A helical minibinder against Methanospirillum acylphosphatase

The starting design is a 78-residue minibinder that lays its first helix along the target, an acylphosphatase from Methanospirillum, with support from its second helix. The structures and outcomes described here all come from computation, not from experiment.

Target: MNTNKKKIVIRGSKVHEVGYRVFLLNCALKAGLSGFSASNQISPEYTQIINVCIEGDNDSIKDFEKEIRENWLVKALVDEISTHPYNKRVINIQDFIQLLYIEILNRALHF

Starting design: SNMTLKELKKLLRKKGREYRKTLTKLKNALIPLIEARYDGDEAALASASKTYNAIAAIAAKLRAQVIKVMKQIAAKEQ

This is the structural model for those sequences.
Amino acid sequence: MNTNKKKIVIRGSKVHEVGYRVFLLNCALKAGLSGFSASNQISPEYTQIINVCIEGDNDSIKDFEKEIRENWLVKALVDEISTHPYNKRVINIQDFIQLLYIEILNRALHF
Amino acid sequence: SNMTLKELKKLLRKKGREYRKTLTKLKNALIPLIEARYDGDEAALASASKTYNAIAAIAAKLRAQVIKVMKQIAAKEQ
């Protein structure tokens, strides 16, 4: 099977809490990726980081990378998007949807 | 029972906290289920699925309780 894996690191002063992970998920679905995850991280220097792991055929990965580099979230302040080889497991995209759904429900239910 | 609006709002906050804590447990239970599926480990998958489903049932019950309290509050505010 001709699938590849990549890790994409998005760094910036404002990339968290602007809907970026949902935007990235939509890009992954449009590109036809079979594997996708996106997680937030704050560096020791207070840079906001999104770690994106993807899996799919080469055309799907190419389409995804093009989409995320050409279509920026207006509210985001991105400094760098870097792409790296990745050799670890990538979560199936449907499993990631379930994880994100649980997280969104948790955040939405502050009474 | 016939709770006051103030009592219902306090109950909603309590049930909401319980529900969010259960959602955290559900997320934590989903991770080993995903790992077991990836590894093809049938015994781990069965065990992780059982744990996930048990927590999901609790979450569903708490969701229903939250909705019920929200409806009771809405009825009293009319």
């Amino acid at each position: 099977m001709n699938t590849n894996k990549k890790k994409i690191v998005i760094r910036g002063s404002k990339v968290h809490e602007v809907g970026y992970r949902v935007f990235l998920l939509n890009c992954a679905l449009k590109a036809g990726l079979s594997g996708f995850s996106a997680s937030n991280q704050i560096s020791p220097e207070y840079t906001q980081i999104i770690n994106v792991c993807i899996e799919g055929d080469n055309d799907s990965i190419k389409d995804f990378e093009k989409e995320i580099r050409e279509n920026w979230l207006v509210k985001a302040l991105v400094d760098e998007i870097s792409t790296h080889p990745y050799n670890k497991r990538v979560i199936n995209i449907q499993d990631f949807i379930q994880l994100l759904y649980i997280e969104i429900l948790n955040r939405a239910l502050h009474f | 029972s016939n709770m006051t609006l103030k009592e219902l709002k306090k109950l909603l906050r309590k049930k909401g906290r319980e529900y969010r804590k259960t959602l955290t447990k559900l997320k934590n239970a989903l991770i080993p289920l995903i790992e077991a599926r990836y590894d093809g480990d049938e015994a781990a998958l069965a065990s992780a699925s059982k744990t996930y489903n048990a927590i999901a049932a609790i979450a569903a019950k708490l969701r229903a309780q939250v909705i019920k309290v929200m409806k009771q509050i809405a009825a009293k505010e009319q």

Any residue numbered above 78 belongs to the target, and every swap is in the binder. At one end of the interface, binder L12, R13, V66 and M70 gather around target F111. In the middle, Y19, R20, L23, T24, L26 and L30 follow the target helix from L109 back to Q98, which takes a hydrogen bond from Y52. At the other end, I34 rests on D95 and L99, while R37 and D39 form salt bridges with D95 and R89. Each candidate makes one swap in the working design, the best so far.

1. Y38Q replaces a helix 1 tyrosine that leans on R89 in a target loop. Against the working design, predicted binding is equivalent, and Y38 stays. Glutamine also rests on R89, which suggests that this contact needs no aromatic ring.

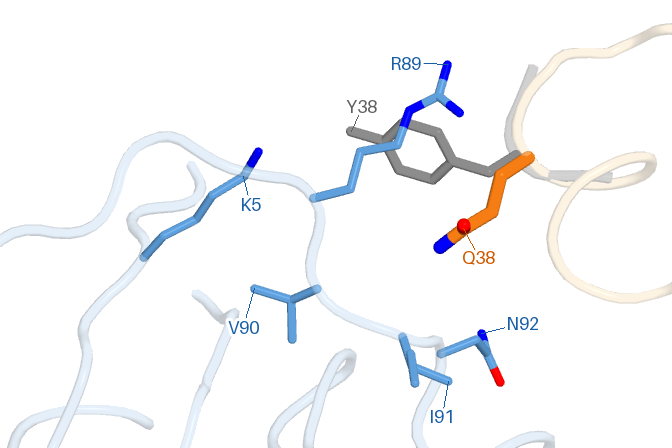
Y38Q near target K5 and R89 to N92, with the old side chain gray, the new one orange and target residues blue. These views use one predicted model apiece and draw its polar contacts as dashes; some don't hold up in repeat predictions, and the text doesn't count them.

2. R20W changes a helix 1 arginine that lies against N106, L109 and H110, hydrogen-bonding to N106 and the L109 backbone. With this swap, engagement will likely be severely impaired. The model cannot place the binder with confidence; perhaps a broad, rigid indole does not fit where a flexible chain did.

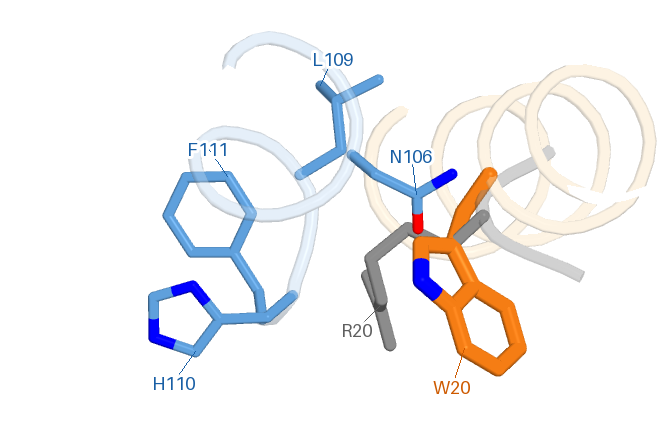
R20W with target N106, L109, H110 and F111.

3. G40E alters a loop glycine that has no stable contact with the target. Predicted association is on par with the working design, which keeps its glycine. Glutamate finds no steady partner either, so the added charge probably just faces solvent.

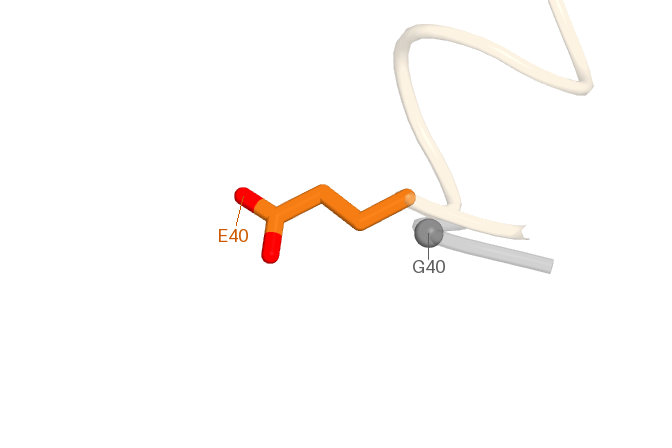
G40E, with no target residue near enough to draw.

4. Y38L puts leucine in place of the tyrosine resting on R89. Predicted binding is stronger, and this becomes the working design. Leucine keeps R89 and also reaches I91, although R20 loses its backbone hydrogen bond to N106. A branched aliphatic side chain plausibly suits the hydrophobic I91 and the methylenes of R89.

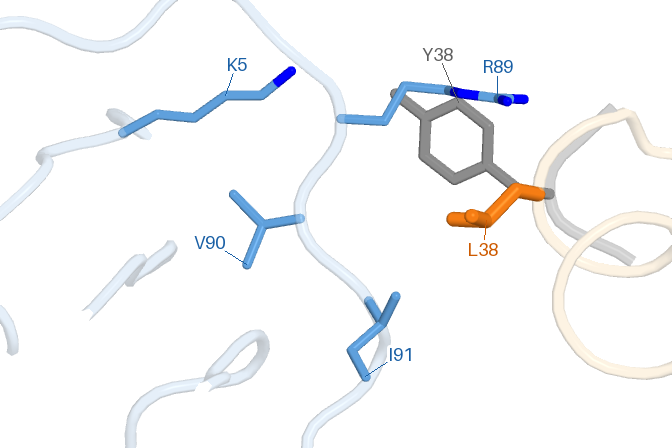
Y38L with target K5, R89, V90 and I91.

5. I34L rearranges a helix 1 side chain that now sits against I91, D95 and L99. If the binder takes on this swap, engagement is expected to suffer badly. No reliable bound arrangement emerges. Since the two residues are isomers, the site seems to care about where the side chain branches.

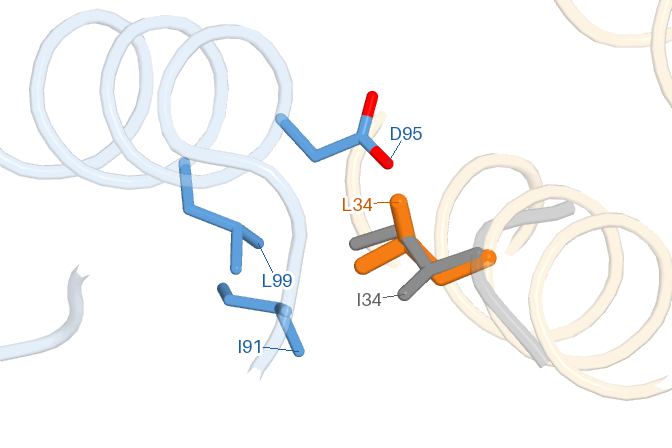
I34L with target I91, D95 and L99.

6. K27I replaces a helix 1 lysine that only grazes L99 and I102. Association is predicted to be strongly disfavored relative to the working design. The binder has no convincing placement, a result those faint contacts do not explain. Hydrophobic neighbors alone are apparently no guarantee that isoleucine will fit.

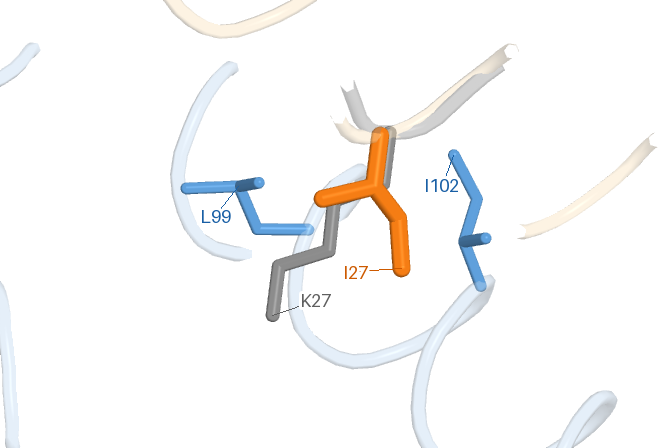
K27I with target L99 and I102.

7. L30A trims the helix 1 leucine lying on Q98 and L99. Compared with the working design, modelled binding is weaker. Alanine just brushes L99. Elsewhere R20 trades packing on L109 for F111, R37 settles against D95 and Y52 meets I102, but these adjustments seem not to make up for the surface leucine buried.

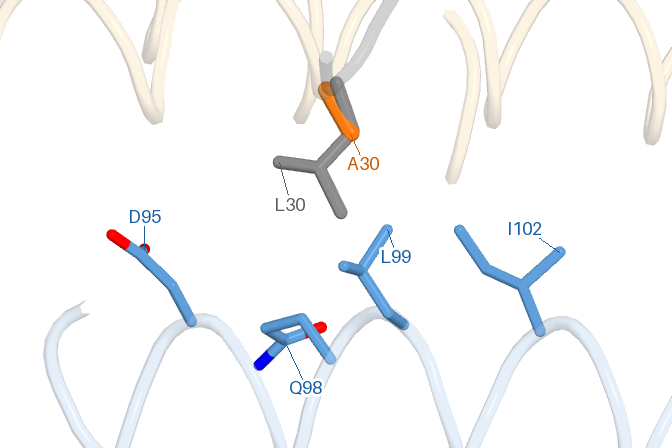
L30A with target D95, Q98, L99 and I102.

8. G16A adds a methyl group to a helix 1 glycine that scarcely reaches F111. Engagement will likely be enhanced, and the swap joins Y38L in the working design. Alanine nestles against both L109 and F111, while V66 loses its contact with F111. The methyl probably fills a small hydrophobic gap, and alanine also favors a helix more than glycine does.

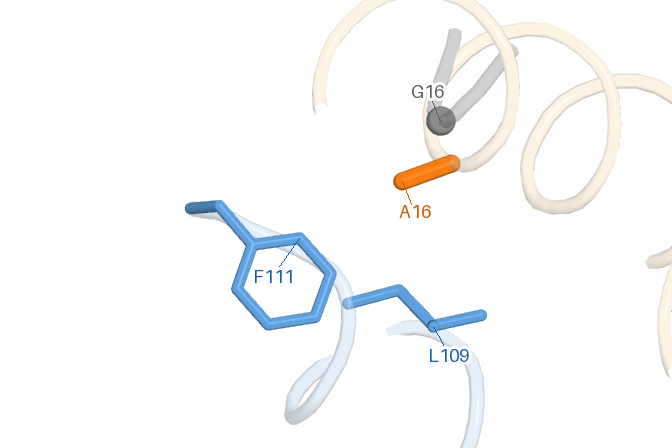
G16A with target L109 and F111.

9. R20L removes the arginine, which here rests on N106, L109 and H110 and hydrogen-bonds to H110 and the L109 backbone. Predicted association falls far below that of the working design. No trustworthy pose is found. Leucine may be a poor match for this partly polar spot, adding bulk without any side-chain hydrogen bonding.

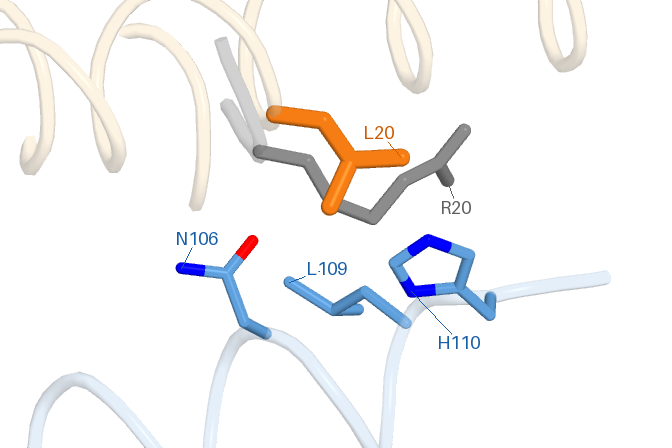
R20L with target N106, L109 and H110.

10. R20E reverses the charge of that same arginine beside N106, L109 and H110. Against the working design, predicted binding is much weaker. Glutamate still touches L109 and hydrogen-bonds to H110, but the bond to the L109 backbone is gone, and L12 comes away from F111. A carboxylate cannot donate to a backbone carbonyl, which may be part of the cost.

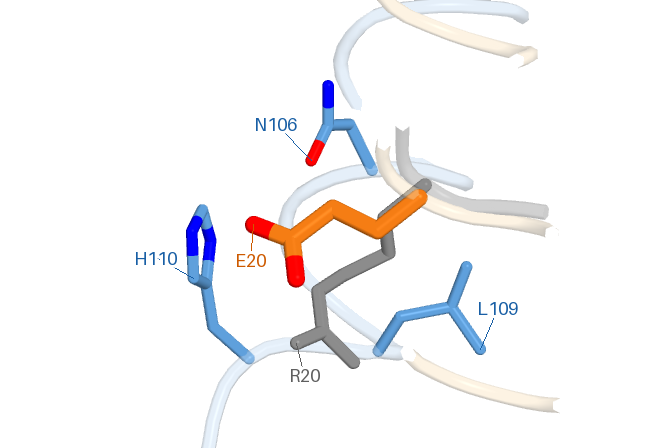
R20E with target N106, L109 and H110.

11. R20Q offers a neutral amide in place of the arginine bonded to L109 and H110. Engagement is expected to be greatly impaired. Glutamine touches L109 and hydrogen-bonds to the N106 backbone, but loses H110. So negative charge alone is unlikely to account for the glutamate result; both mid-length side chains may sit awkwardly here.

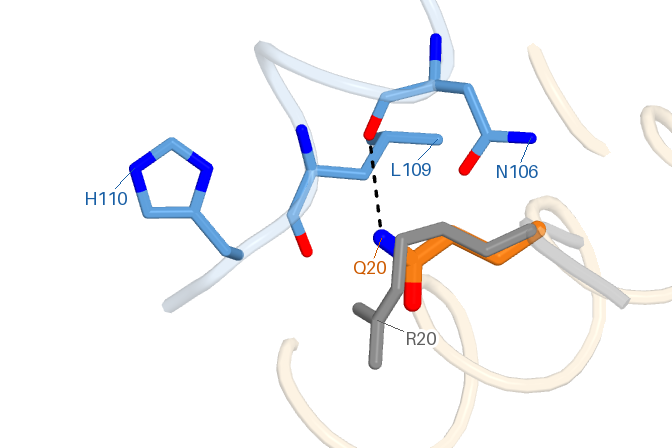
R20Q with target N106, L109 and H110.

12. R37Y exchanges the helix 1 arginine that forms a salt bridge with D95. For this candidate, association is predicted to be heavily disfavored. The model settles on no dependable complex. Tyrosine cannot supply the positive charge, so the ion pair may be an important anchor, though the ring could also be a poor fit.

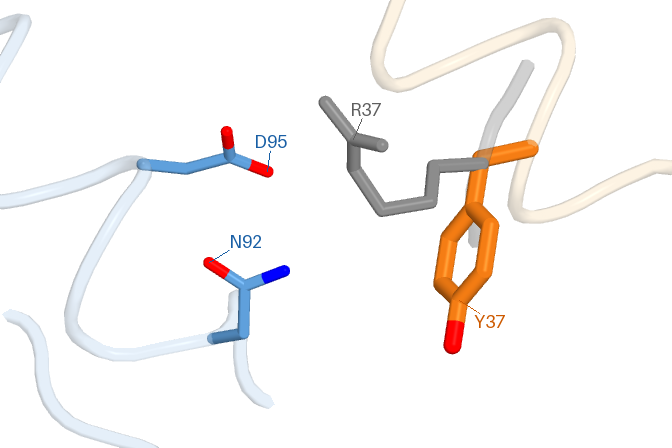
R37Y overlaid on the earlier design's pose, with target N92 and D95.

13. Y19E replaces a helix 1 tyrosine that now covers L105 and L109. Computed binding is stronger than for the working design, and the swap is carried forward. Glutamate keeps only L109, while R63 of helix 2 comes to rest on L105. No new salt bridge with the target appears, so the gain may come from making room for R63.

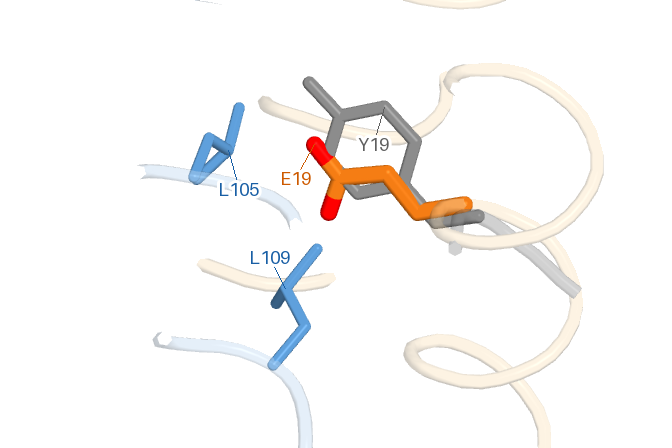
Y19E with target L105 and L109.

14. L38Y restores the original tyrosine where leucine touches R89 and I91. Engagement will likely be impaired, so leucine stays. Tyrosine contacts only R89, and I34 loses I91 as well. This supports the inference that leucine earns its place by helping the binder cover I91.

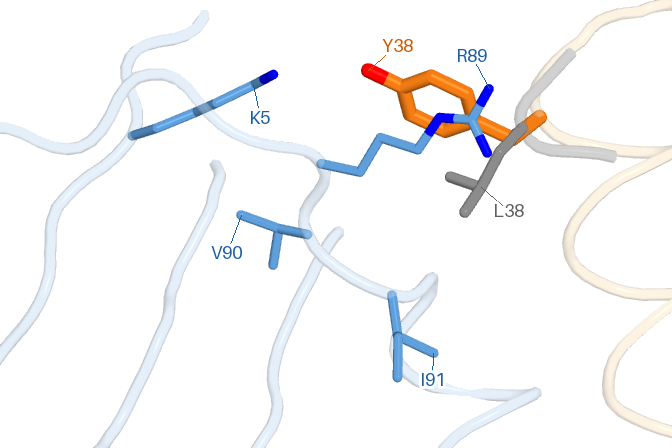
L38Y with target K5, R89, V90 and I91.

15. R20S shortens the arginine, which now lies on L109 and H110 and bonds to the L109 backbone. Association is predicted to be on par with the working design, which retains R20. Serine hydrogen-bonds to N106 instead, and L38 gains a backbone hydrogen bond to R89. A small hydroxyl seems to offer an alternative fit, although the contacts do not fully explain its difference from glutamine, and only serine is tested alongside E19.

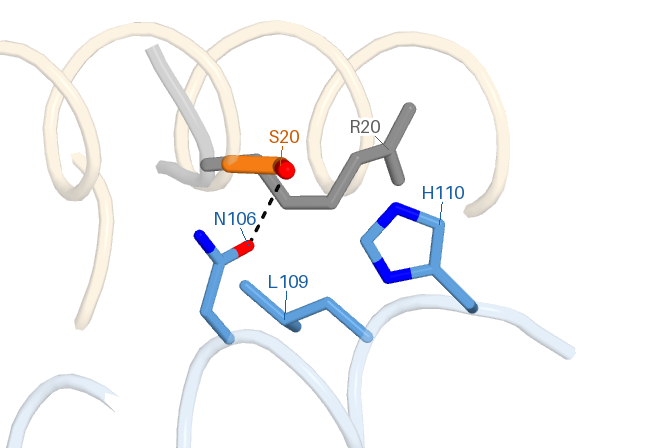
R20S with target N106, L109 and H110.

16. L26P puts proline into helix 1 where leucine meets I102. Relative to the working design, predicted binding is far weaker. The binder cannot be positioned with any certainty. Proline lacks the amide hydrogen a helix needs, so it probably distorts the main binding helix as well as removing the leucine contact.

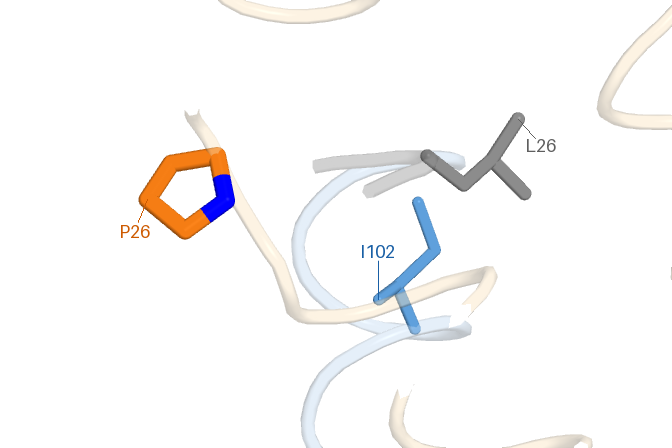
L26P overlaid on the earlier design's pose, with target I102.

17. A16V enlarges the alanine tucked against L109 and F111. With this swap, engagement is expected to drop sharply. Valine touches both residues, but L12 loses F111 and R20 loses its bond to the L109 backbone. The gap seems to hold one methyl, with anything branched pushing the neighbors away.

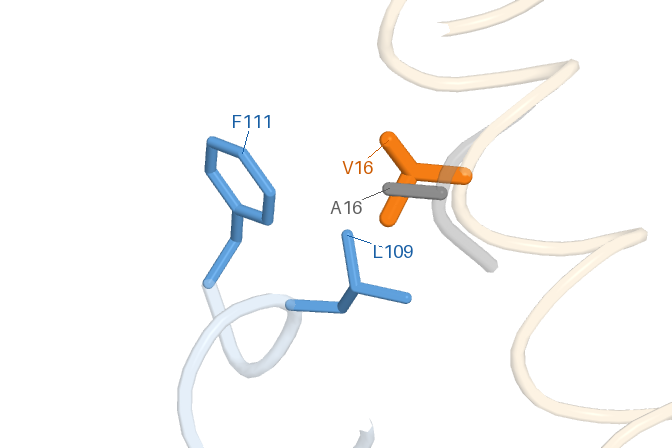
A16V with target L109 and F111.

18. V66I lengthens a helix 2 valine that has only glancing contact with L109. Predicted association is strongly disfavored relative to the working design. Isoleucine makes no lasting target contact, and A16 loses F111, R20 its bond to the L109 backbone, and R63 its contact with L105. The extra carbon may disturb how the two helices sit together.

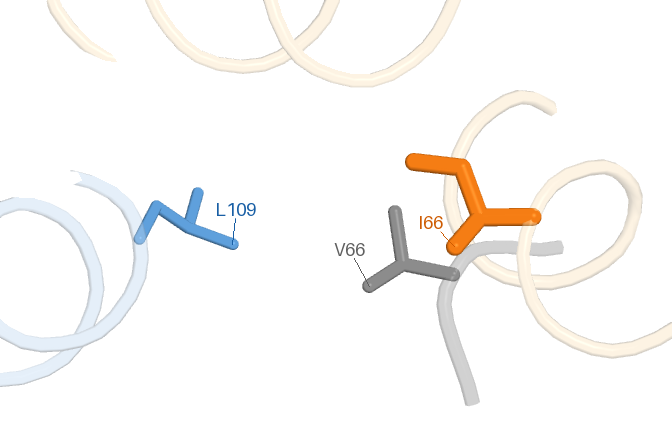
V66I with target L109.

The best design overall carries G16A, Y19E and Y38L. It is predicted to bind far better than the start, with a confidently modelled interface.

Final design: SNMTLKELKKLLRKKAREERKTLTKLKNALIPLIEARLDGDEAALASASKTYNAIAAIAAKLRAQVIKVMKQIAAKEQ

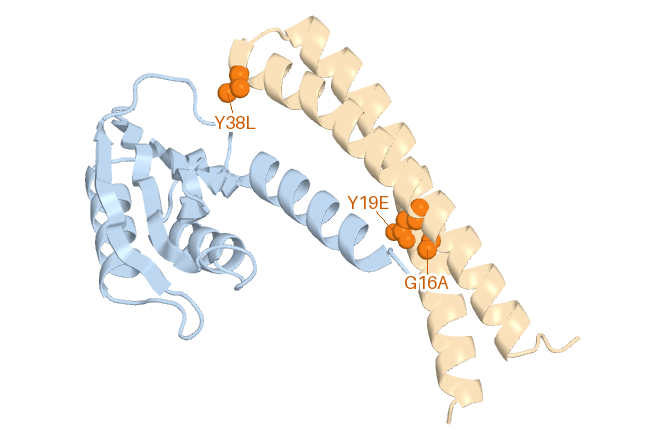
The final complex, with the target pale blue, the binder pale orange and side chains that differ from the start as orange spheres.

The predictions favor a continuous helix presenting a closely fitted hydrophobic stripe: L12 and a small A16 at target F111 and L109, then L23, L26 and L30 along the surface from N106 to Q98, and I34 and L38 at I91. Shape appears to matter as much as hydrophobicity, with alanine preferred at 16, isoleucine at 34 and leucine at 38.

Polar residues border that stripe. R37 pairs with target D95, D39 with R89, and Y52 with Q98. Position 20 favors arginine, or serine in the presence of E19, and glutamate at 19 is preferred to tyrosine, with R63 covering L105. The predictions argue against proline in the binding helix, trimming L30, giving up R37 for tyrosine, and putting tryptophan, leucine, glutamate or glutamine at 20. They also discourage extra bulk at 16 and 66 and isoleucine at 27, so even a side chain that hardly contacts the target may not be free to change.